Student: The target is CcdB, a toxin from Alphaproteobacteria.

Its sequence is: MARFDVHRLKGAPDLLVVNVQAEFLDHLGSRVVVPLAPLGSVRQEVFSTLKPEIEVGGEPYILSTPDLGAALLSEFGEYVANVEARYRDDITRALDVLLTGF

The starting nanobody is: QLQLQESGPGLVKPSETLSLTCTVSGGSINRLWYAWGWIRQPPGKGLEWIGDIDHSGSTNYNPSLENRVTISVDTSKNQFSLKLSSVTAADTAVYYCARRILIGDPPRGIDVRGQGTLVTVSS

Structure prediction before any mutation:
């Protein structure tokens, strides 16, 4: 699996996660991921630098950067897409805001 | 392959405490994206949300039950539990343990549910 791959989780197939872990660390048994919050209810979140919009499969999501966490390799389910070409900078910026404030 | 299984006594006397345990297999209960909770269905009625607990121990209870409900987690056993005190015949129901995904605003609903266990409150 590559950095910026979007996967479903086996234990929660309706939950999409983005792998944000550096590839040189691919020997580790886990990956740092950020979940995608779907748009779709009466209330809609406002996009921000910390929580940018990420389109996957034609559907809009919010990168829920504060909810980042570790997933074991065994927890990863279906590969959905890679979002690097379109969203690398937005995702990197969101992580920078979260972790460093810049 | 995540599975939730309810266990506990099927018969409880009035005024006593109903106590159920949910065992989680195929996944860890100690994850920040989920809340773990209980719902029930009295005979001939719809589903009623009881409450849930997240990985930090923060609880969210149905206001109509909150004075009688305690939900707790034992991460070492990968289990969570329900205690409902001072039961009456109105508490007779099928009880289900459930997982809810916390991602989003508002958070998502229940995505995994156990098979359910009947608890009868009777003298």
């Amino acid at each position: 699996m590559a950095r910026f791959d979007v996967h479903r989780l086996k234990g929660a197939p309706d939950l999409l996660v983005v792998n944000v872990q550096a590839e040189f660390l691919d020997h580790l048994g886990s990956r740092v991921v950020v979940p995608l919050a779907p748009l779709g209810s009466v209330r809609q979140e406002v996009f921000s630098t910390l929580k940018p919009e990420i389109e996957v499969g034609g559907e809009p999501y919010i990168l829920s950067t504060p909810d980042l966490g570790a997933a074991l390799l065994s927890e990863f389910g279906e590969y959905v897409a890679n979002v690097e070409a379109r969203y690398r900078d937005d995702i990197t910026r969101a992580l920078d805001v979260l972790l460093t404030g810049f | 392959q995540l599975q939730l299984q309810e266990s506990g006594p099927g018969l409880v006397k009035p005024s006593e405490t109903l106590s159920l345990t949910c065992t989680v297999s195929g996944g860890s209960i100690n994850r920040l994206w989920y809340a773990w909770g209980w719902i029930r269905q009295p005979p001939g009625k719809g589903l009623e949300w009881i409450g849930d607990i997240d990985h930090s121990g923060s609880t969210n209870y149905n206001p109509s039950l909150e004075n009688r409900v305690t939900i707790s987690v034992d991460t070492s056993k990968n289990q969570f539990s329900l205690k409902l005190s001072s039961v009456t015949a109105a508490d007779t129901a099928v009880y289900y343990c459930a997982r809810r995904i916390l991602i989003g605003d508002p958070p998502r609903g229940i995505d995994v549910r156990g098979q359910g266990t009947l608890v009868t409150v009777s003298s």

Where is the site?

Tutor: It spans strands carrying target Leu9, Leu15, Val33 and Pro35, plus nearby loops and helical residues. Numbering is sequential along each chain, not an antibody scheme. All structures and binding effects here are predictions, so experiments might disagree.

Student: Would a binder with isoleucine in place of Val112 outcompete the start?

Tutor: Plausibly not; they are predicted to be evenly matched. Either CDR3 side chain only grazes target Gly11, and the start remains the incumbent.

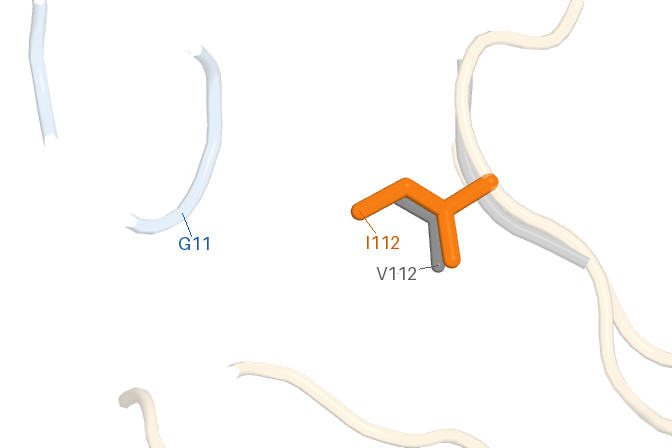
Isoleucine replaces Val112 near target Gly11, with the old side chain gray, the new orange and target residues blue. Dashes in these pictures mark polar contacts in a single prediction; only those that persist from model to model count as bonds in the text.

Student: Do methionine in place of Arg99 and asparagines in place of Asp105 and Pro106 make a gain-of-binding candidate?

Tutor: No, it loses predicted binding. In CDR3, Arg99 hydrogen-bonds to target Gly11's backbone and Asp105 pairs with target Arg43. Removing those charges may hurt, but the candidate has no reliable pose to examine.

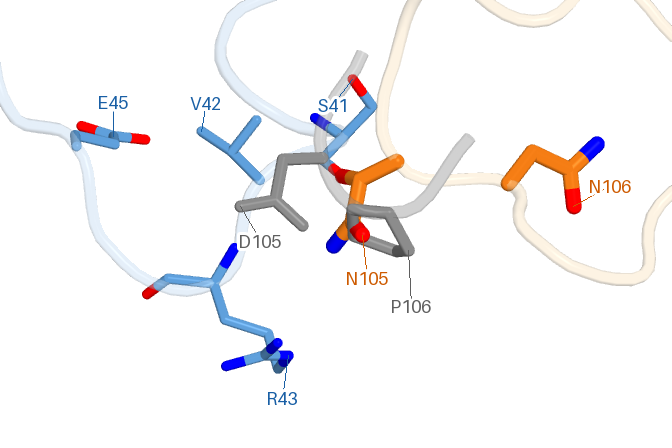
Asparagines replace Asp105 and Pro106 near target Ser41, Arg43 and Glu45.

Student: Are phenylalanine in place of Tyr34 and aspartate in place of Arg108 tolerated without loss of affinity?

Tutor: Yes, and predicted affinity even improves, so both stay. In CDR1, Phe34 still rests against target Ala12 and Leu15, nonpolar neighbours that may prefer a ring without a hydroxyl. In CDR3, Asp108 gives up arginine's contacts with target Asp14, Leu36 and Pro38. Neither mutation can take sole credit.

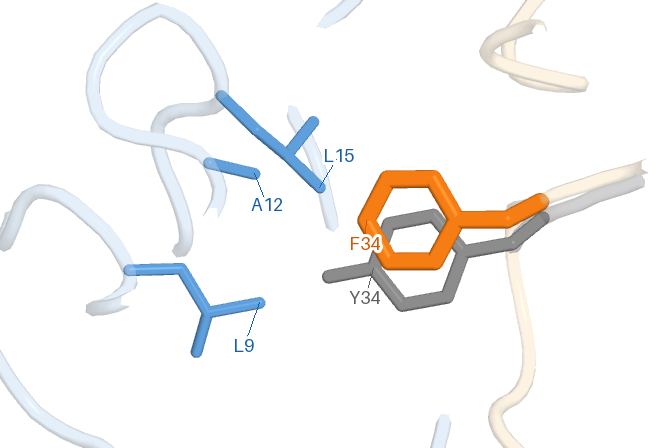
Phenylalanine replaces Tyr34 near target Leu9, Ala12 and Leu15.

Student: With leucine in place of Arg31, does the binder attach better?

Tutor: Yes, it is modelled to attach better and becomes the incumbent. This CDR1 position trades a salt bridge with target Glu75 for packing against target Gly11 and Ala12. The pose moves, pairing binder Arg99 with target Asp14 and bonding binder Ser28 to target Gly11, so the benefit may be indirect.

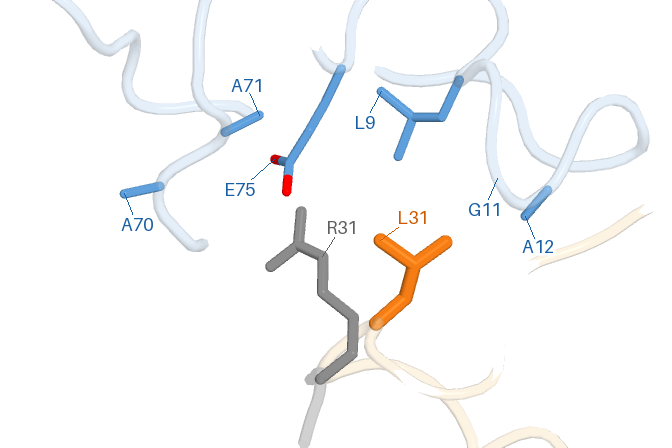
Leucine replaces Arg31, shown with target Gly11, Ala12 and Glu75.

Student: Would a candidate with lysine in place of Trp33 and asparagine in place of Asp108 outcompete the incumbent?

Tutor: No, it is expected to lose heavily, and its placement is uncertain. CDR1's Trp33 covers target Leu9, Leu15, Val33 and Pro35, while binder Asp108 makes little contact. Putting a charge on that hydrophobic patch is the likelier problem.

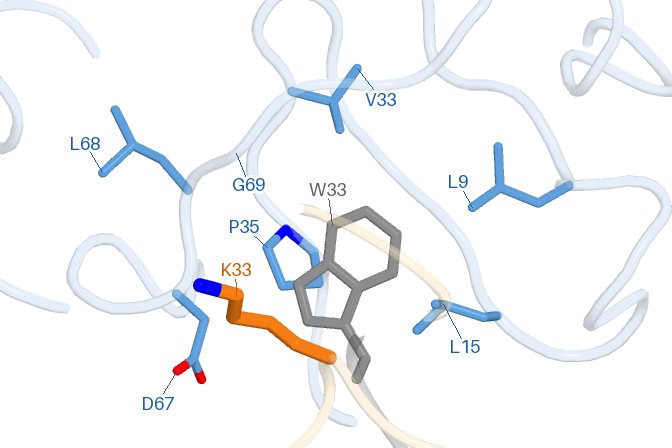
Lysine replaces Trp33 near target Leu9, Leu15, Val33 and Pro35.

Student: Do phenylalanine in place of Gly26 and histidine in place of Trp33 count as a gain of binding?

Tutor: No, computed binding falls sharply, with no dependable pose. CDR1's Gly26 only brushes target Pro13. Histidine, though aromatic, is probably too small and polar to replace tryptophan, but the phenylalanine could contribute.

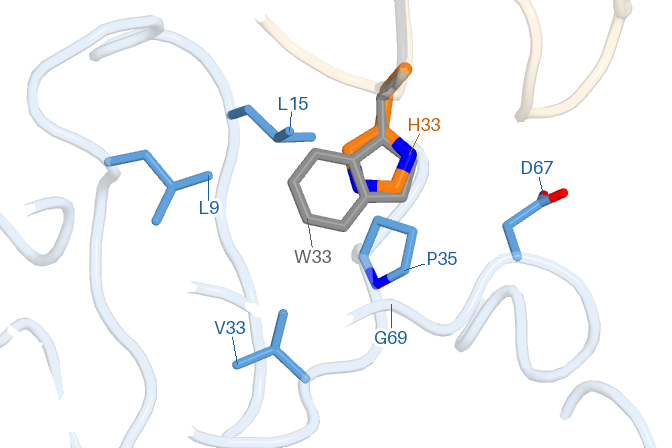
Histidine replaces Trp33, overlaid on the earlier pose near target Leu15, Val33 and Pro35.

Student: Are aspartate in place of Ser28 and tryptophan in place of Phe34 tolerated?

Tutor: No, much predicted affinity is lost. CDR1's Ser28 lies against target Gly11, and Phe34 against target Ala12 and Leu15. Added charge or bulk may not fit there, though no trustworthy pose shows this.

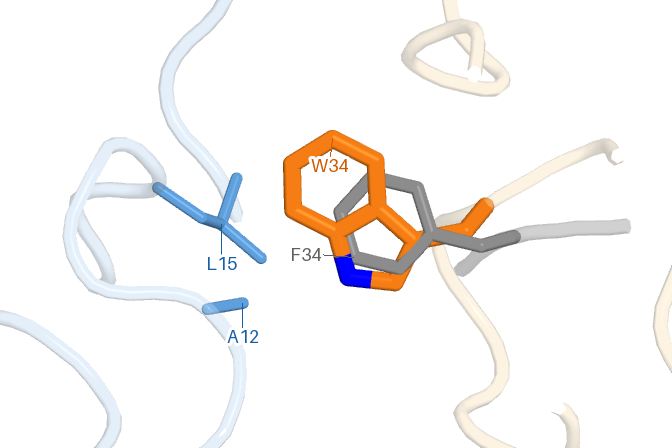
Tryptophan replaces Phe34 near target Ala12 and Leu15.

Student: Does the binder attach better with asparagine in place of Gly27 and histidine in place of Phe34?

Tutor: No, it is predicted to attach less well. CDR1's Asn27 adds a hydrogen bond to target Gly11's backbone, but binder His34 and Ile103 both come away from target Leu15. The lost hydrophobic packing may outweigh the new bond.

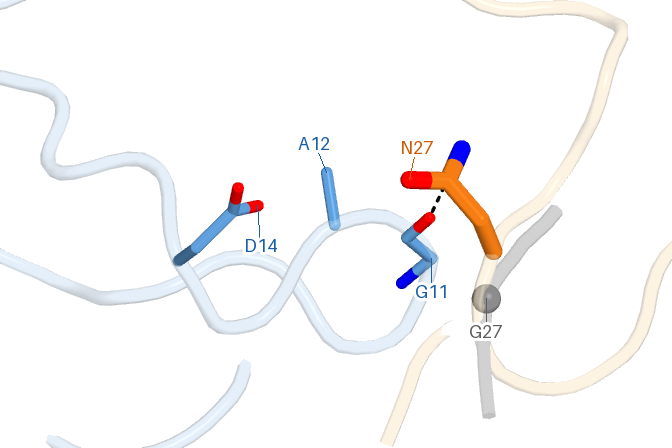
Asparagine replaces Gly27 near target Gly11 and Ala12.

Student: Would arginine in place of Leu32, alanine in place of Ile103 and tyrosine in place of Gly104 outcompete the incumbent?

Tutor: Yes, this candidate is predicted to win, and all three carry forward. In CDR3, Tyr104 reaches target Ala37, Pro38 and Ser41 and hydrogen-bonds to target Asp14's backbone, offering surface that glycine lacks. Ala103 keeps contact with target Pro35, and CDR1's Arg32 meets target Gly69. The pose also moves, so individual contributions are unclear.

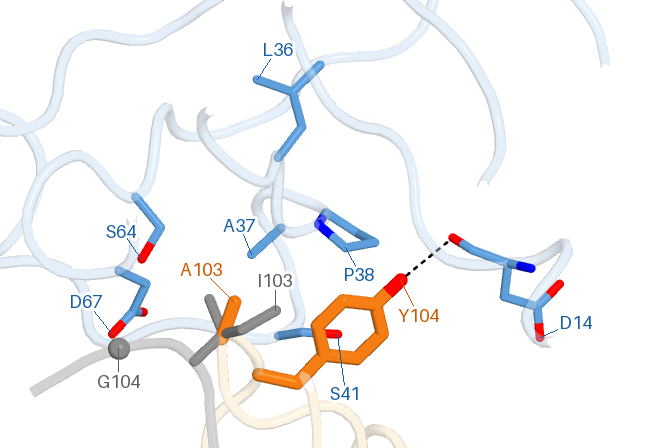
Alanine and tyrosine replace Ile103 and Gly104 near target Asp14, Ala37 and Pro38.

Student: Do glutamine in place of Arg99, glutamate in place of Tyr104 and leucine in place of Asp108 bring a gain of binding?

Tutor: No, the predicted loss is large. Gln99 drops the bond to target Gly11, and of tyrosine's partners Glu104 keeps only target Ser41 as the binder shifts. A carboxylate probably suits target Ala37 and Pro38 less than a ring does.

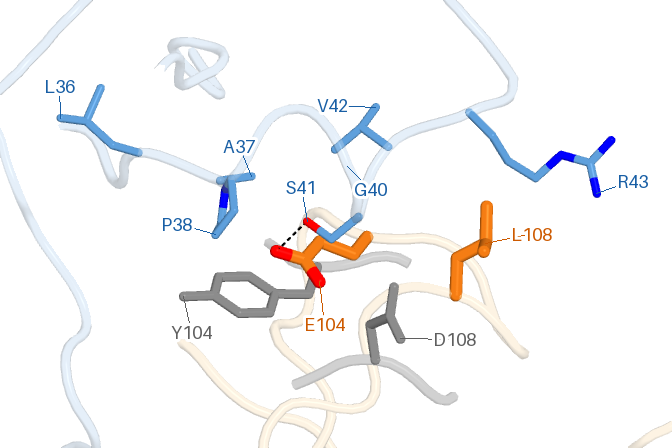
Glutamate and leucine replace Tyr104 and Asp108 near target Pro38 and Ser41.

Student: Are asparagine in place of Arg32, proline in place of Ile101 and serine in place of Asp111 tolerated?

Tutor: No, modelled affinity drops steeply. Asn32 leaves target Gly69, and CDR3's Pro101 only skims target Asp14 and Leu15, which isoleucine packs against. Proline may also distort the loop. New bonds from binder Ser111 and Arg99 to target Asp14 apparently cannot compensate.

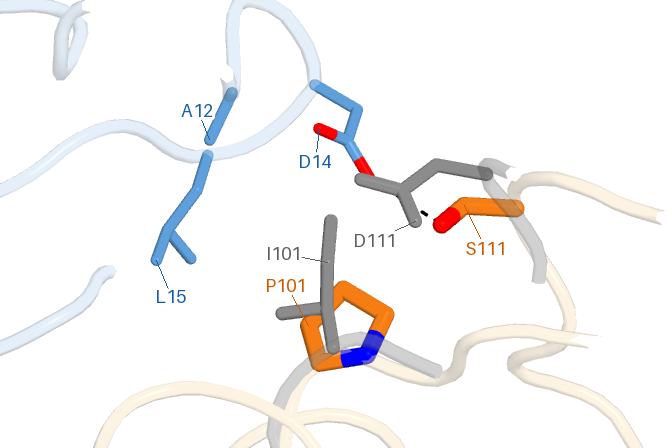
Proline and serine replace Ile101 and Asp111 near target Asp14 and Leu15.

Student: With isoleucine in place of Ala103 and glutamate in place of Asp108, is attachment better?

Tutor: No, it is computed to be weaker. Glu108 still meets target Ser41. Ile103 gains target Ala37 and Asp67, but binder Tyr104 loses its contact with that alanine, suggesting the two neighbours compete for room.

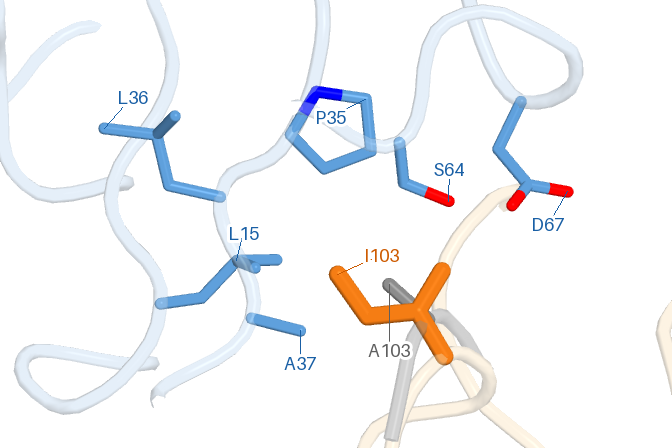
Isoleucine replaces Ala103 near target Pro35, Ala37 and Asp67.

Student: Would methionine in place of Tyr104 outcompete the incumbent?

Tutor: Plausibly not; they look level in the predictions, so tyrosine stays. Methionine keeps target Pro38 and Ser41 but loses target Ala37 and the bond to target Asp14. That suggests packing matters more here than the hydrogen bond.

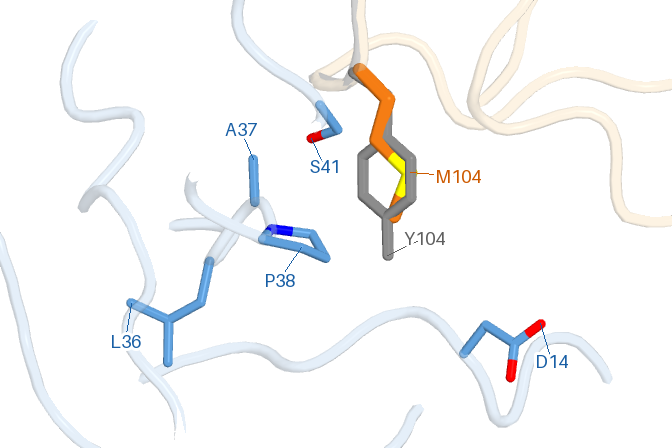
Methionine replaces Tyr104 near target Asp14, Pro38 and Ser41.

Student: Should arginine in place of Leu31 with leucine in place of Arg32 be considered a gain of binding?

Tutor: Yes, it gains predicted binding, so these starting residues return to the incumbent. Arg31 again pairs with target Glu75. Binder Trp33 regains its bond to target Asp67's backbone and meets target Ala71, while binder Phe34 reaches target Leu9. Since leucine wins at position 31 earlier, the preference probably depends on the surrounding residues.

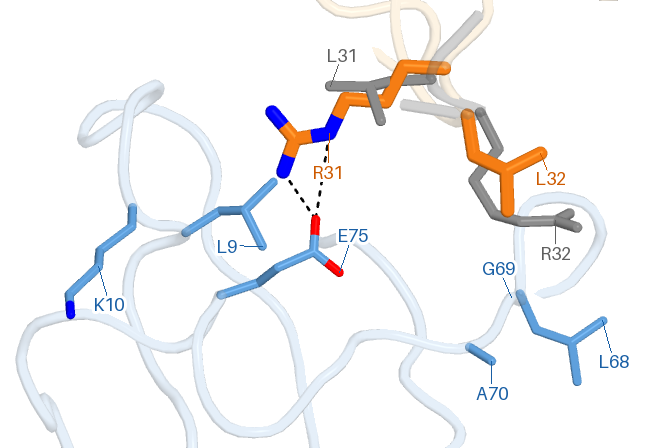
Arginine and leucine replace Leu31 and Arg32 near target Gly69, Ala70 and Glu75.

Student: Are aspartate in place of Ala103 and arginine in place of Tyr104 tolerated?

Tutor: No, expected affinity is far lower. Arg104 retains most of tyrosine's contacts. Asp103 hydrogen-bonds to target Ser64 but sits near target Asp67, where like charges may repel. Binder Phe34 also loses target Leu9 and Leu15.

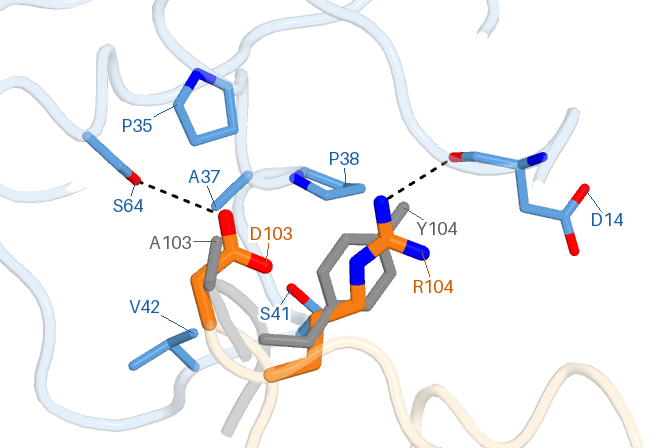
Aspartate and arginine replace Ala103 and Tyr104 near target Ala37, Pro38 and Ser64.

Student: Does the binder attach better with asparagine in place of Phe34 and threonine in place of Asp105?

Tutor: No, it is predicted to attach far less well, with no reliable pose. Asparagine probably cannot replace the ring against target Leu9, Ala12 and Leu15, and threonine may disturb Asp105's bonds to the backbone of target Ser41 and Arg43.

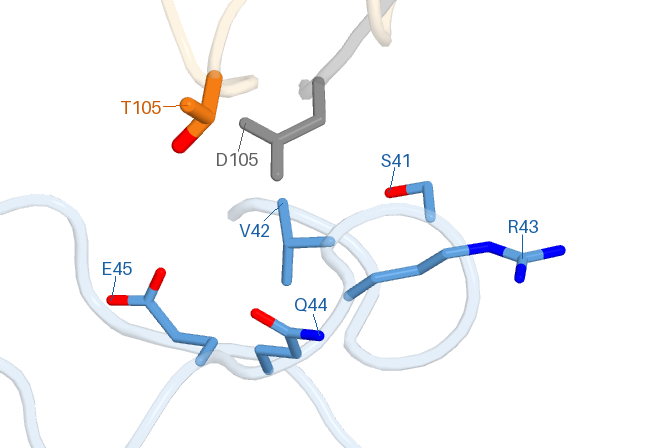
Threonine replaces Asp105 near target Ser41 and Arg43.

Student: Which design is best overall?

Tutor: The incumbent, which differs from the start by Phe34, Ala103, Tyr104 and Asp108. It is predicted to bind far better, with a confidently modelled interface.

Its sequence is: QLQLQESGPGLVKPSETLSLTCTVSGGSINRLWFAWGWIRQPPGKGLEWIGDIDHSGSTNYNPSLENRVTISVDTSKNQFSLKLSSVTAADTAVYYCARRILAYDPPDGIDVRGQGTLVTVSS

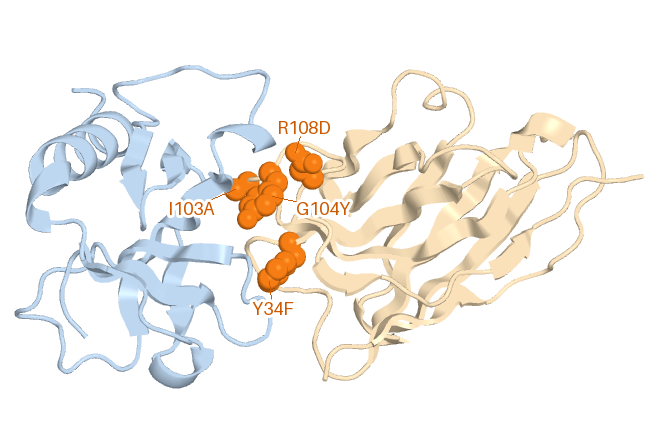
The final complex shows the target pale blue, the binder pale orange and side chains differing from the start as orange spheres.

Student: What does this target want from a binder?

Tutor: In CDR1, the predictions favor tryptophan at 33 and phenylalanine at 34 on the hydrophobic patch around target Leu9 and Leu15. In the final setting they also favor Arg31, beside Leu32, reaching target Glu75.

In CDR3, they favor a small residue at 103 beside tyrosine or methionine at 104, which covers target Pro38 and Ser41. The best design also has Ile101 against target Leu15, with Arg99, Asp105 and Asp108 supplying hydrogen bonds.

They disfavor polar replacements at binder positions 33 and 34, proline at 101, and acids at 103 or 104. Most of these lessons come from combined mutations, so each remains an inference.